Substitutions in a minibinder against a Syntrophus transposase zinc-finger protein

The target was the transposase IS204/IS1001/IS1096/IS1165 zinc-finger domain-containing protein from Syntrophus.

Target sequence: MDLETIAKLLNIPNYKVARIIQINSRSIHMQVEPIDPGTPVCSGCGSTHSAAVHSMGSMTVQDLPLCGRRVFLQVPKRKIMCDRDKKIRVESLEWISGRFTKRFAEEILRLTTVTSYRGAGWYLEVDDETIHRMDRRKKTGASASSSRRARSPETGGYKAGSYSQASLKEQML

Starting binder sequence: DDDRDDEAEAIFERLQILMDFLQRDLIQALSTGTDVPDSVVEAARAVLRALEQSPGYSEEATRRKARRFRFLIGLLERRQ

Backbone model:
């Protein structure tokens, strides 16, 4: 499968595939680059800053499967000086949620509505604890959710779904 | 033999791409309670059968994907 075909199938708005890092029977690893990078948004304070881009970093995120393979994207992330606290911070990208593309995170969570966290993890080859944390954060927002890390009662597989760890407590929100 | 192997590999790759797109549509329909036409379910089963009969199906990772896709189709069939 060539670069042009993969880029068409991948179809990430405002991004192009710069190169294939590795492709094997289980996974595709590729480097992507923004077509129009825009003004970086600070991950520390959420604002843009007057300082120029300090340096470049990168991160690896998992995206939707392609050609029966897991997809891993190496995404460039600009580092900027935060005007608020004078620390070097990385830019925030709206289309990324943790170590997943937002669209893949949404696919994972859609699947949890019709099966368990464990079932979704088995299906999409994602750690079910990671899926659990993802669902918890979505339901409660980023900062307040830290109080809900103990998921009990834990029972059998039938409660391993969206309710097993967070059911009644999350309903109180 | 080389030409047959290349053609078989291309067909196998196409089946996996079709499976990817069908999977996304089926998960979406399941999560929203949207009806899926019987013809689409039959197309999904046809892709699964073709994948299972392909020479490239010898790989364990591919057999795992087919089991997962069969599970997803089963969820739809039980709902409908």

All structures and outcomes described here were predicted by computation, and none was measured.

Round 1 introduced I27T, E59Q, K65H and L72I into the binder. With these substitutions, binding would probably be severely compromised. The binder's I27 had rested against target E107, R110 and L111, and its L72 against target Y123. The smaller, polar threonine may have covered that patch poorly, but the variant could not be placed reliably and was dropped.

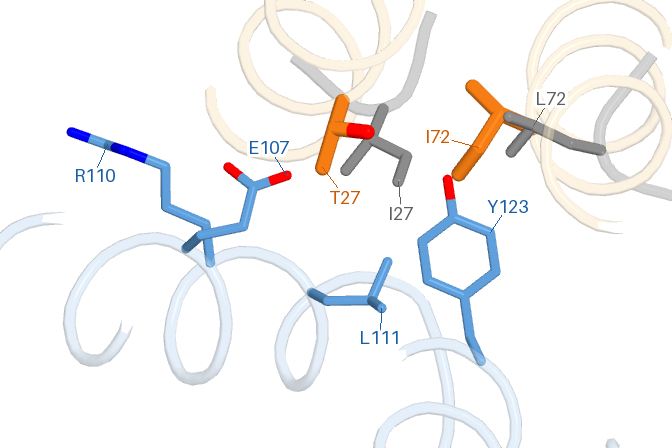
I27T and L72I beside target E107, R110, L111 and Y123, with old side chains gray, new ones orange and target residues blue. The close-ups each come from a single predicted structure, whose polar contacts are dashed; only those that persist from model to model count as bonds in the text.

Round 2 paired Q23M with A61F, and the predicted verdict was greatly reduced binding. Methionine still lay against target Y123 but lost glutamine's hydrogen bond to it. The binder's A61 had only grazed target R26, whereas phenylalanine pressed on target S25 and R69, a polar site that may not suit a bulky ring.

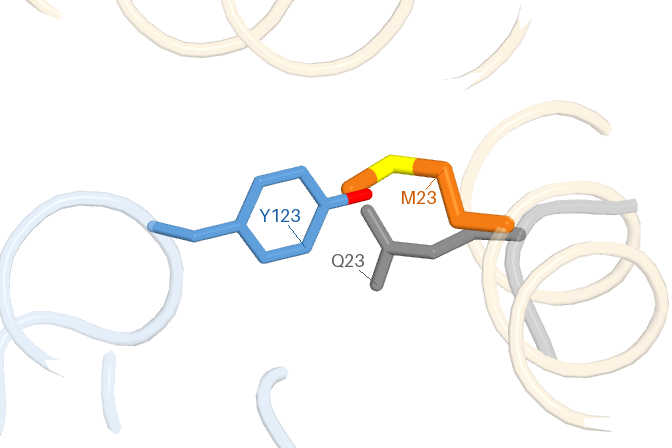
Q23M beside target Y123.

After D20W, L30Y, R64Y and F71W in round 3, modelled binding was much weaker. The binder's D20 had hydrogen-bonded to the backbone of target C67 and G68, and tryptophan cannot accept such bonds as a carboxylate does. No dependable complex emerged to show whether this or the added bulk mattered more.

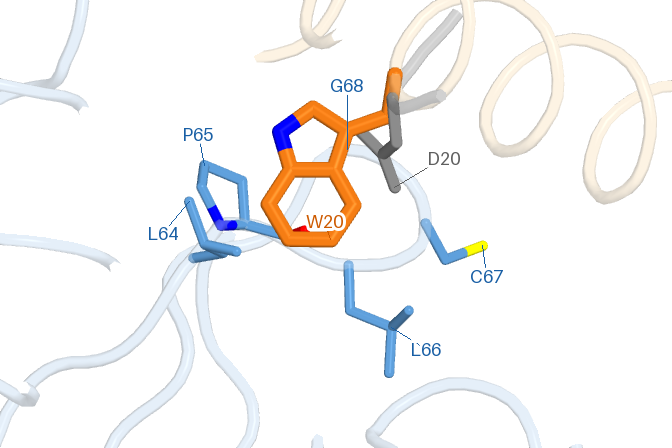
D20W overlaid on the earlier pose, with target L64, P65, L66, C67 and G68.

If R24L and A61F were made, as in round 4, binding would be expected to suffer badly. The binder's R24 had touched target L64 and hydrogen-bonded to the backbone of P65. A leucine side chain cannot supply that bond, a plausible cost, although the variant's placement was uncertain.

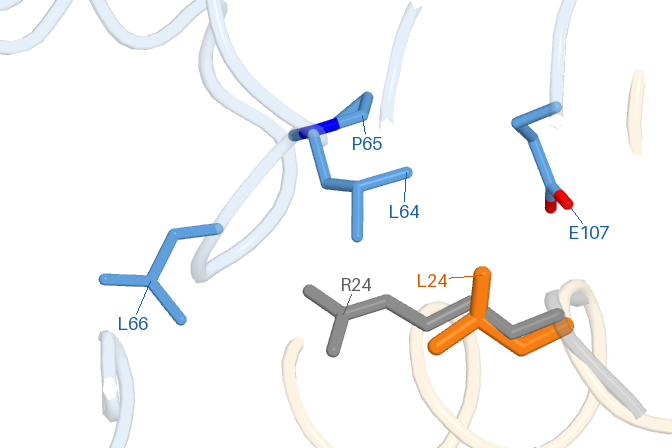
R24L overlaid on the earlier pose, with target L64, P65, L66 and E107.

In round 5, the computed verdict on L30I, R64E, R68L and L72F was sharply reduced binding. The binder's R68 had lain along target W122 and Y123, bonded to the W122 backbone and formed a salt bridge with E125. Leucine offers neither polar interaction, which may partly explain why no convincing complex was found.

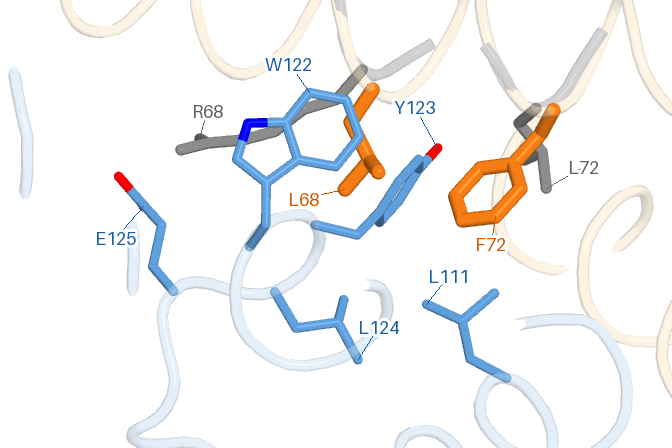
R68L and L72F overlaid on the earlier pose, with target L111, W122, Y123, L124 and E125.

Predicted binding after I27Y, R64Y, R68Y and L72V in round 6 was far weaker, with no settled arrangement. Replacing the binder's R64 removed a positive charge near target R26. Any relief was perhaps outweighed by losing the salt bridge to target E125 or by crowding near target L111.

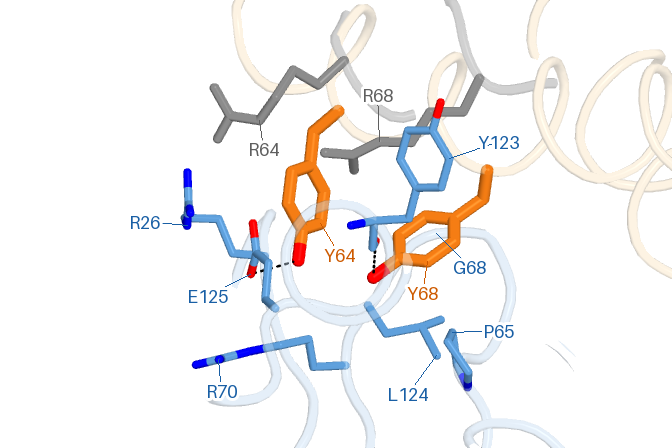
R68Y and R64Y among target R26, P65, G68, R70, Y123, L124 and E125.

Round 7 tried R24S, E59K, R67Q and L75E, which would probably impair binding heavily. Serine is likely too short to reach target L64 and P65 as arginine had, and L75E put a charge where leucine had brushed the nonpolar target V114. The new contacts could not be established.

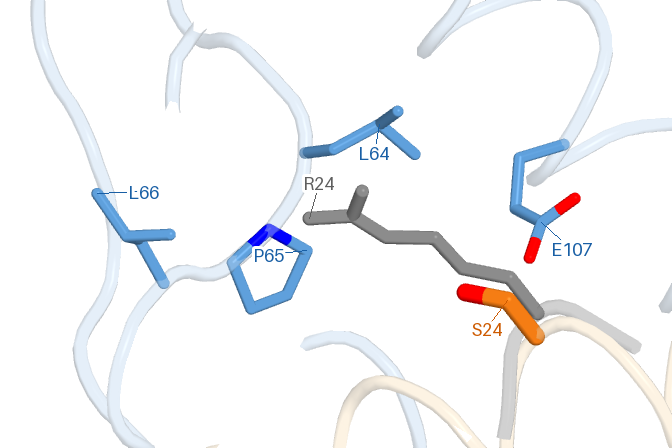
R24S overlaid on the earlier pose, with target L64, P65, L66 and E107.

For E13K, Q16D, F71L and L75Q in round 8, the verdict was a large drop in predicted binding. E13K reversed a charge that had paired with target R69, and F71L removed a ring that had leaned on target W122. Either could have hurt, but there was no trustworthy structure to inspect.

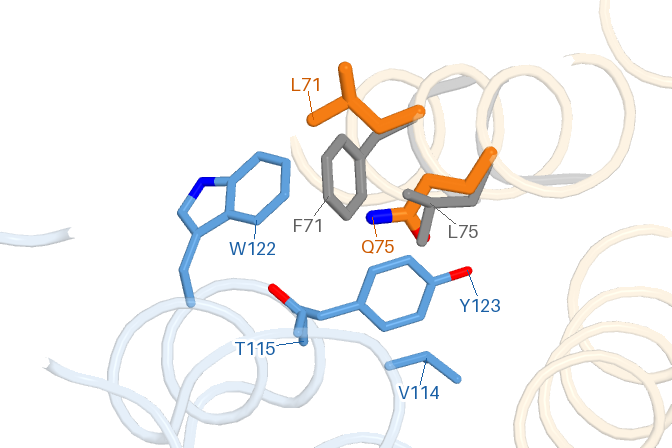
F71L and L75Q overlaid on the earlier pose, with target V114, T115, W122 and Y123.

Round 9, still working from the starting binder, made D25E and R67E, and modelled binding was stronger. Binder position 25 had no lasting target contact either way. The new E67 settled against target W122, which arginine had only skimmed, while the binder's F21 left target L9. Closer contact with the tryptophan may have helped, though neither substitution was tested alone. Both were carried forward in the best design so far.

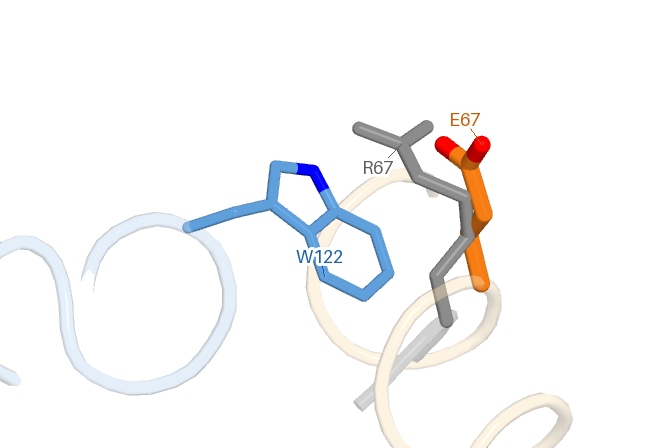
R67E beside target W122.

Adding I17V, F21Y, E25V and F71L to that design in round 10 was expected to compromise binding severely. The binder's I17 had contacted target L9, C67 and M172. Shortening it while removing the ring beside target W122 may have thinned the hydrophobic contact, though no reliable placement showed this.

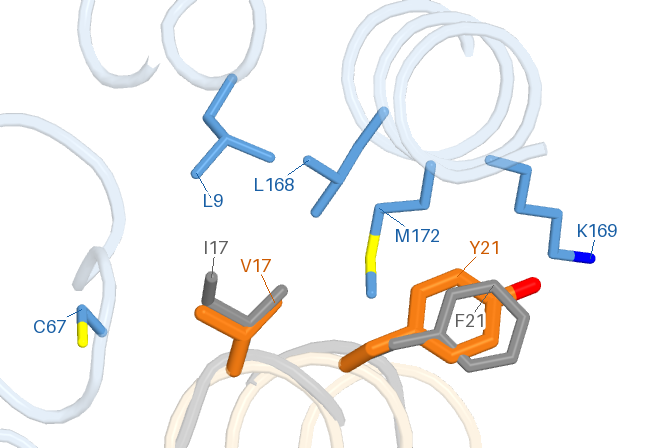
F21Y and I17V overlaid on the earlier pose, with target L9, C67, L168, K169 and M172.

Round 11 combined E13V, R64Q, K65M and R68V, and the computed verdict was greatly reduced binding. Valines could not keep the salt bridges to target R69 and E125, nor could methionine be expected to replace lysine's hydrogen bonds to the backbone of target S25 and G68. These losses may explain why the complex was left unresolved.

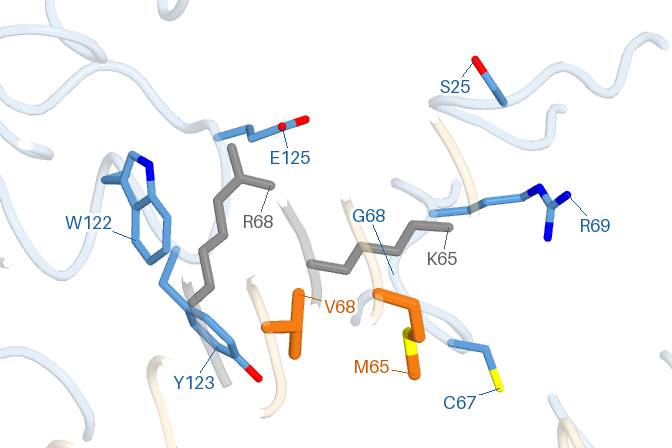
R68V and K65M among target S25, C67, G68, R69, W122, Y123 and E125.

After I17M, D20W, K65L and F69Y in round 12, predicted binding was much weaker. The binder shifted, and its W20 lay against target L9, L64 and L66 and bonded to the P65 backbone. The hydrogen bonds from the binder's D20 and K65 were gone, and its M17 kept only target L9. The new hydrophobic contact apparently did not repay these losses.

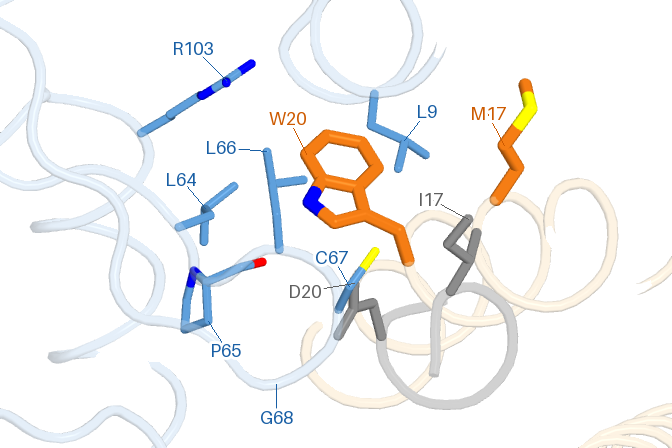
D20W and I17M among target L9, L64, P65, L66, C67, G68 and R103.

With E25Y and E59S, the substitutions of round 13, binding would probably be far poorer. The binder's E25 had made no consistent contact, and its E59 had scarcely reached target S25. The variant could not be positioned with confidence, and the contacts do not explain the loss.

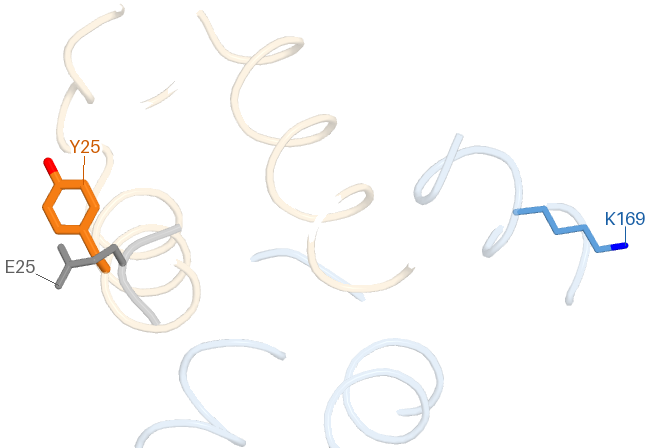
E25Y with target K169.

The modelled verdict on Q23M, Q28A, K65S and L72V in round 14 was sharply reduced binding. Hydrogen bonds to target Y123 and to the backbone of S25 and G68 disappeared, and serine merely grazed target C67 and G68. The binder also moved, taking its E13 and I17 off target C67, so a looser hold on that loop may have contributed.

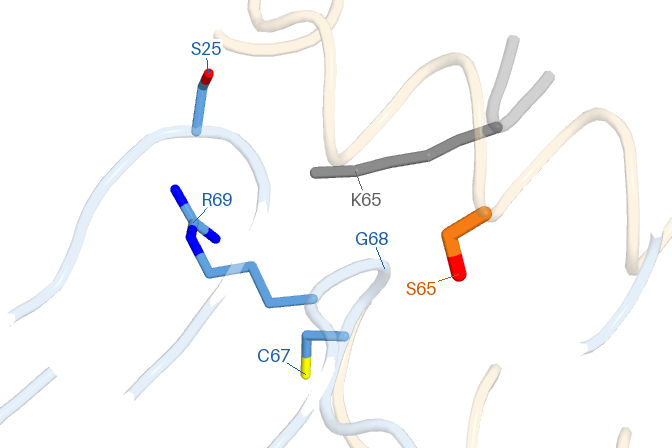
K65S beside target S25, C67, G68 and R69.

Following Q16K and A61F in round 15, computed binding was far weaker. Lysine kept glutamine's contact with target C67 but brought a positive charge close to R69, while phenylalanine met target G68. Repulsion and bulk may both have driven the accompanying shift, in which the binder's D20 stopped packing against target C67.

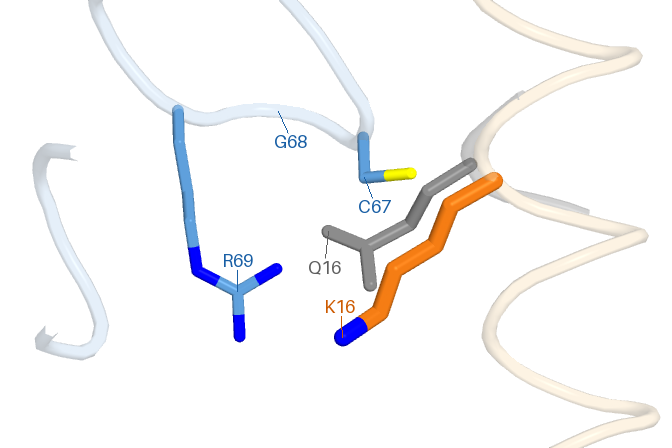
Q16K beside target C67, G68 and R69.

Round 16 made R4E, F21P, Q23M and K65S, which were predicted to improve binding. The binder's E4 and P21 had no persistent target contact, M23 only brushed target Y123, and S65 kept lysine's bond to the backbone of target G68 but not S25. The binder shifted, its E13, I17 and D20 giving up packing against target C67. In exchange, its M19, I27 and E60 gained contact with target C67, Y123 and R26, respectively.

Proline tends to bend a helix, so F21P may have reseated the binder's first helix, but its effect was not isolated. Q23M and K65S had both appeared in losing variants, suggesting that their value depended on context. This variant became the best design so far.

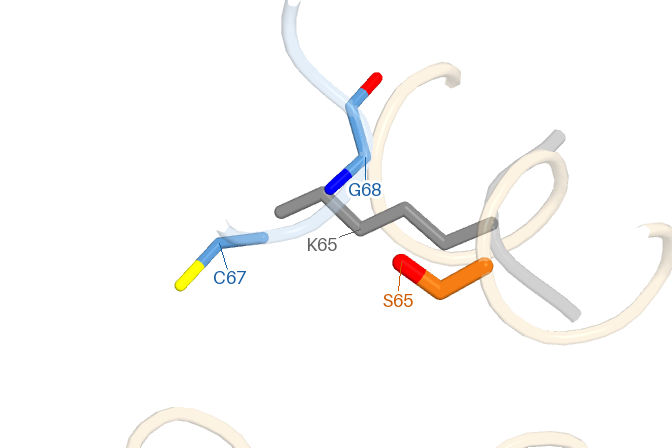
K65S beside target C67 and G68, with the old binder overlaid on the new pose.

In round 17, the verdict on R24E, E60M, A61P and R68K was reduced predicted binding. The binder's E24 gained a salt bridge to target R110 but sat near the like-charged E107 and no longer touched L64. E60M gave up a hydrogen bond to target S25 and a salt bridge to R26, and proline met target S25 in place of G68. Lysine kept the bond to the target Y123 backbone but lost the bridge to E125. The lost polar pairings probably outweighed the gains, and the variant was set aside.

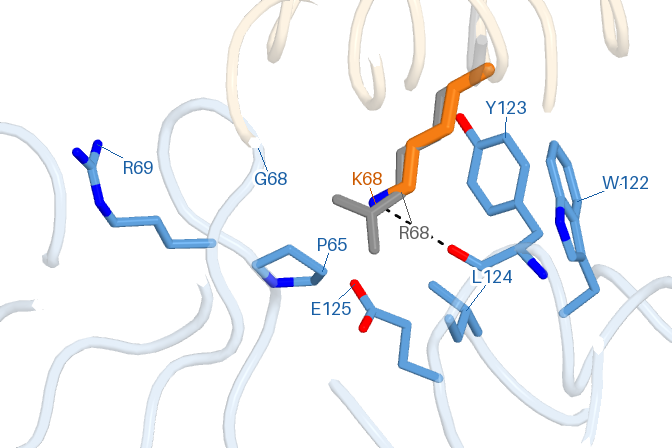
R68K among target P65, G68, R69, W122, Y123, L124 and E125.

The best design overall came from round 16 and carried R4E, F21P, Q23M, D25E, K65S and R67E.

Final binder sequence: DDDEDDEAEAIFERLQILMDPLMRELIQALSTGTDVPDSVVEAARAVLRALEQSPGYSEEATRRSAERFRFLIGLLERRQ

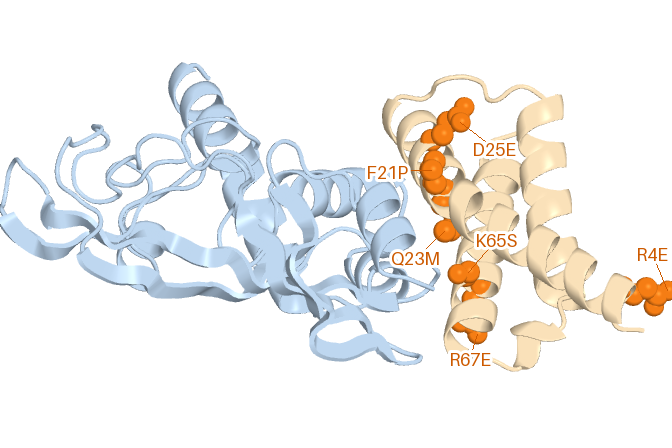
The final complex, with the target pale blue, the binder pale orange and side chains that differ from the start as orange spheres.

The predictions favored a binder that combined hydrophobic packing with hydrogen bonds to the target's loop backbone. On the binder's first helix, this meant aliphatic I17, I27 and L30 against target L9, L111 and V114, respectively. It also meant M19 and a small hydrogen-bond acceptor, D20, at target C67, and the long R24 against target L64.

On the binder's third helix, they favored acidic E60 opposite target R26, small A61 and hydrogen-bonding S65 beside target G68, and arginines at 64 and 68 paired with target E125. The binder's E67, aromatic F71 and aliphatic L72 covered target W122 and Y123. The predictions disfavored variants with large rings at binder positions 20, 27 or 61, lysine near target R69, or replacements for the binder's R24, R68, F71 or L72. Because every round changed several residues, these preferences describe combinations more securely than single substitutions.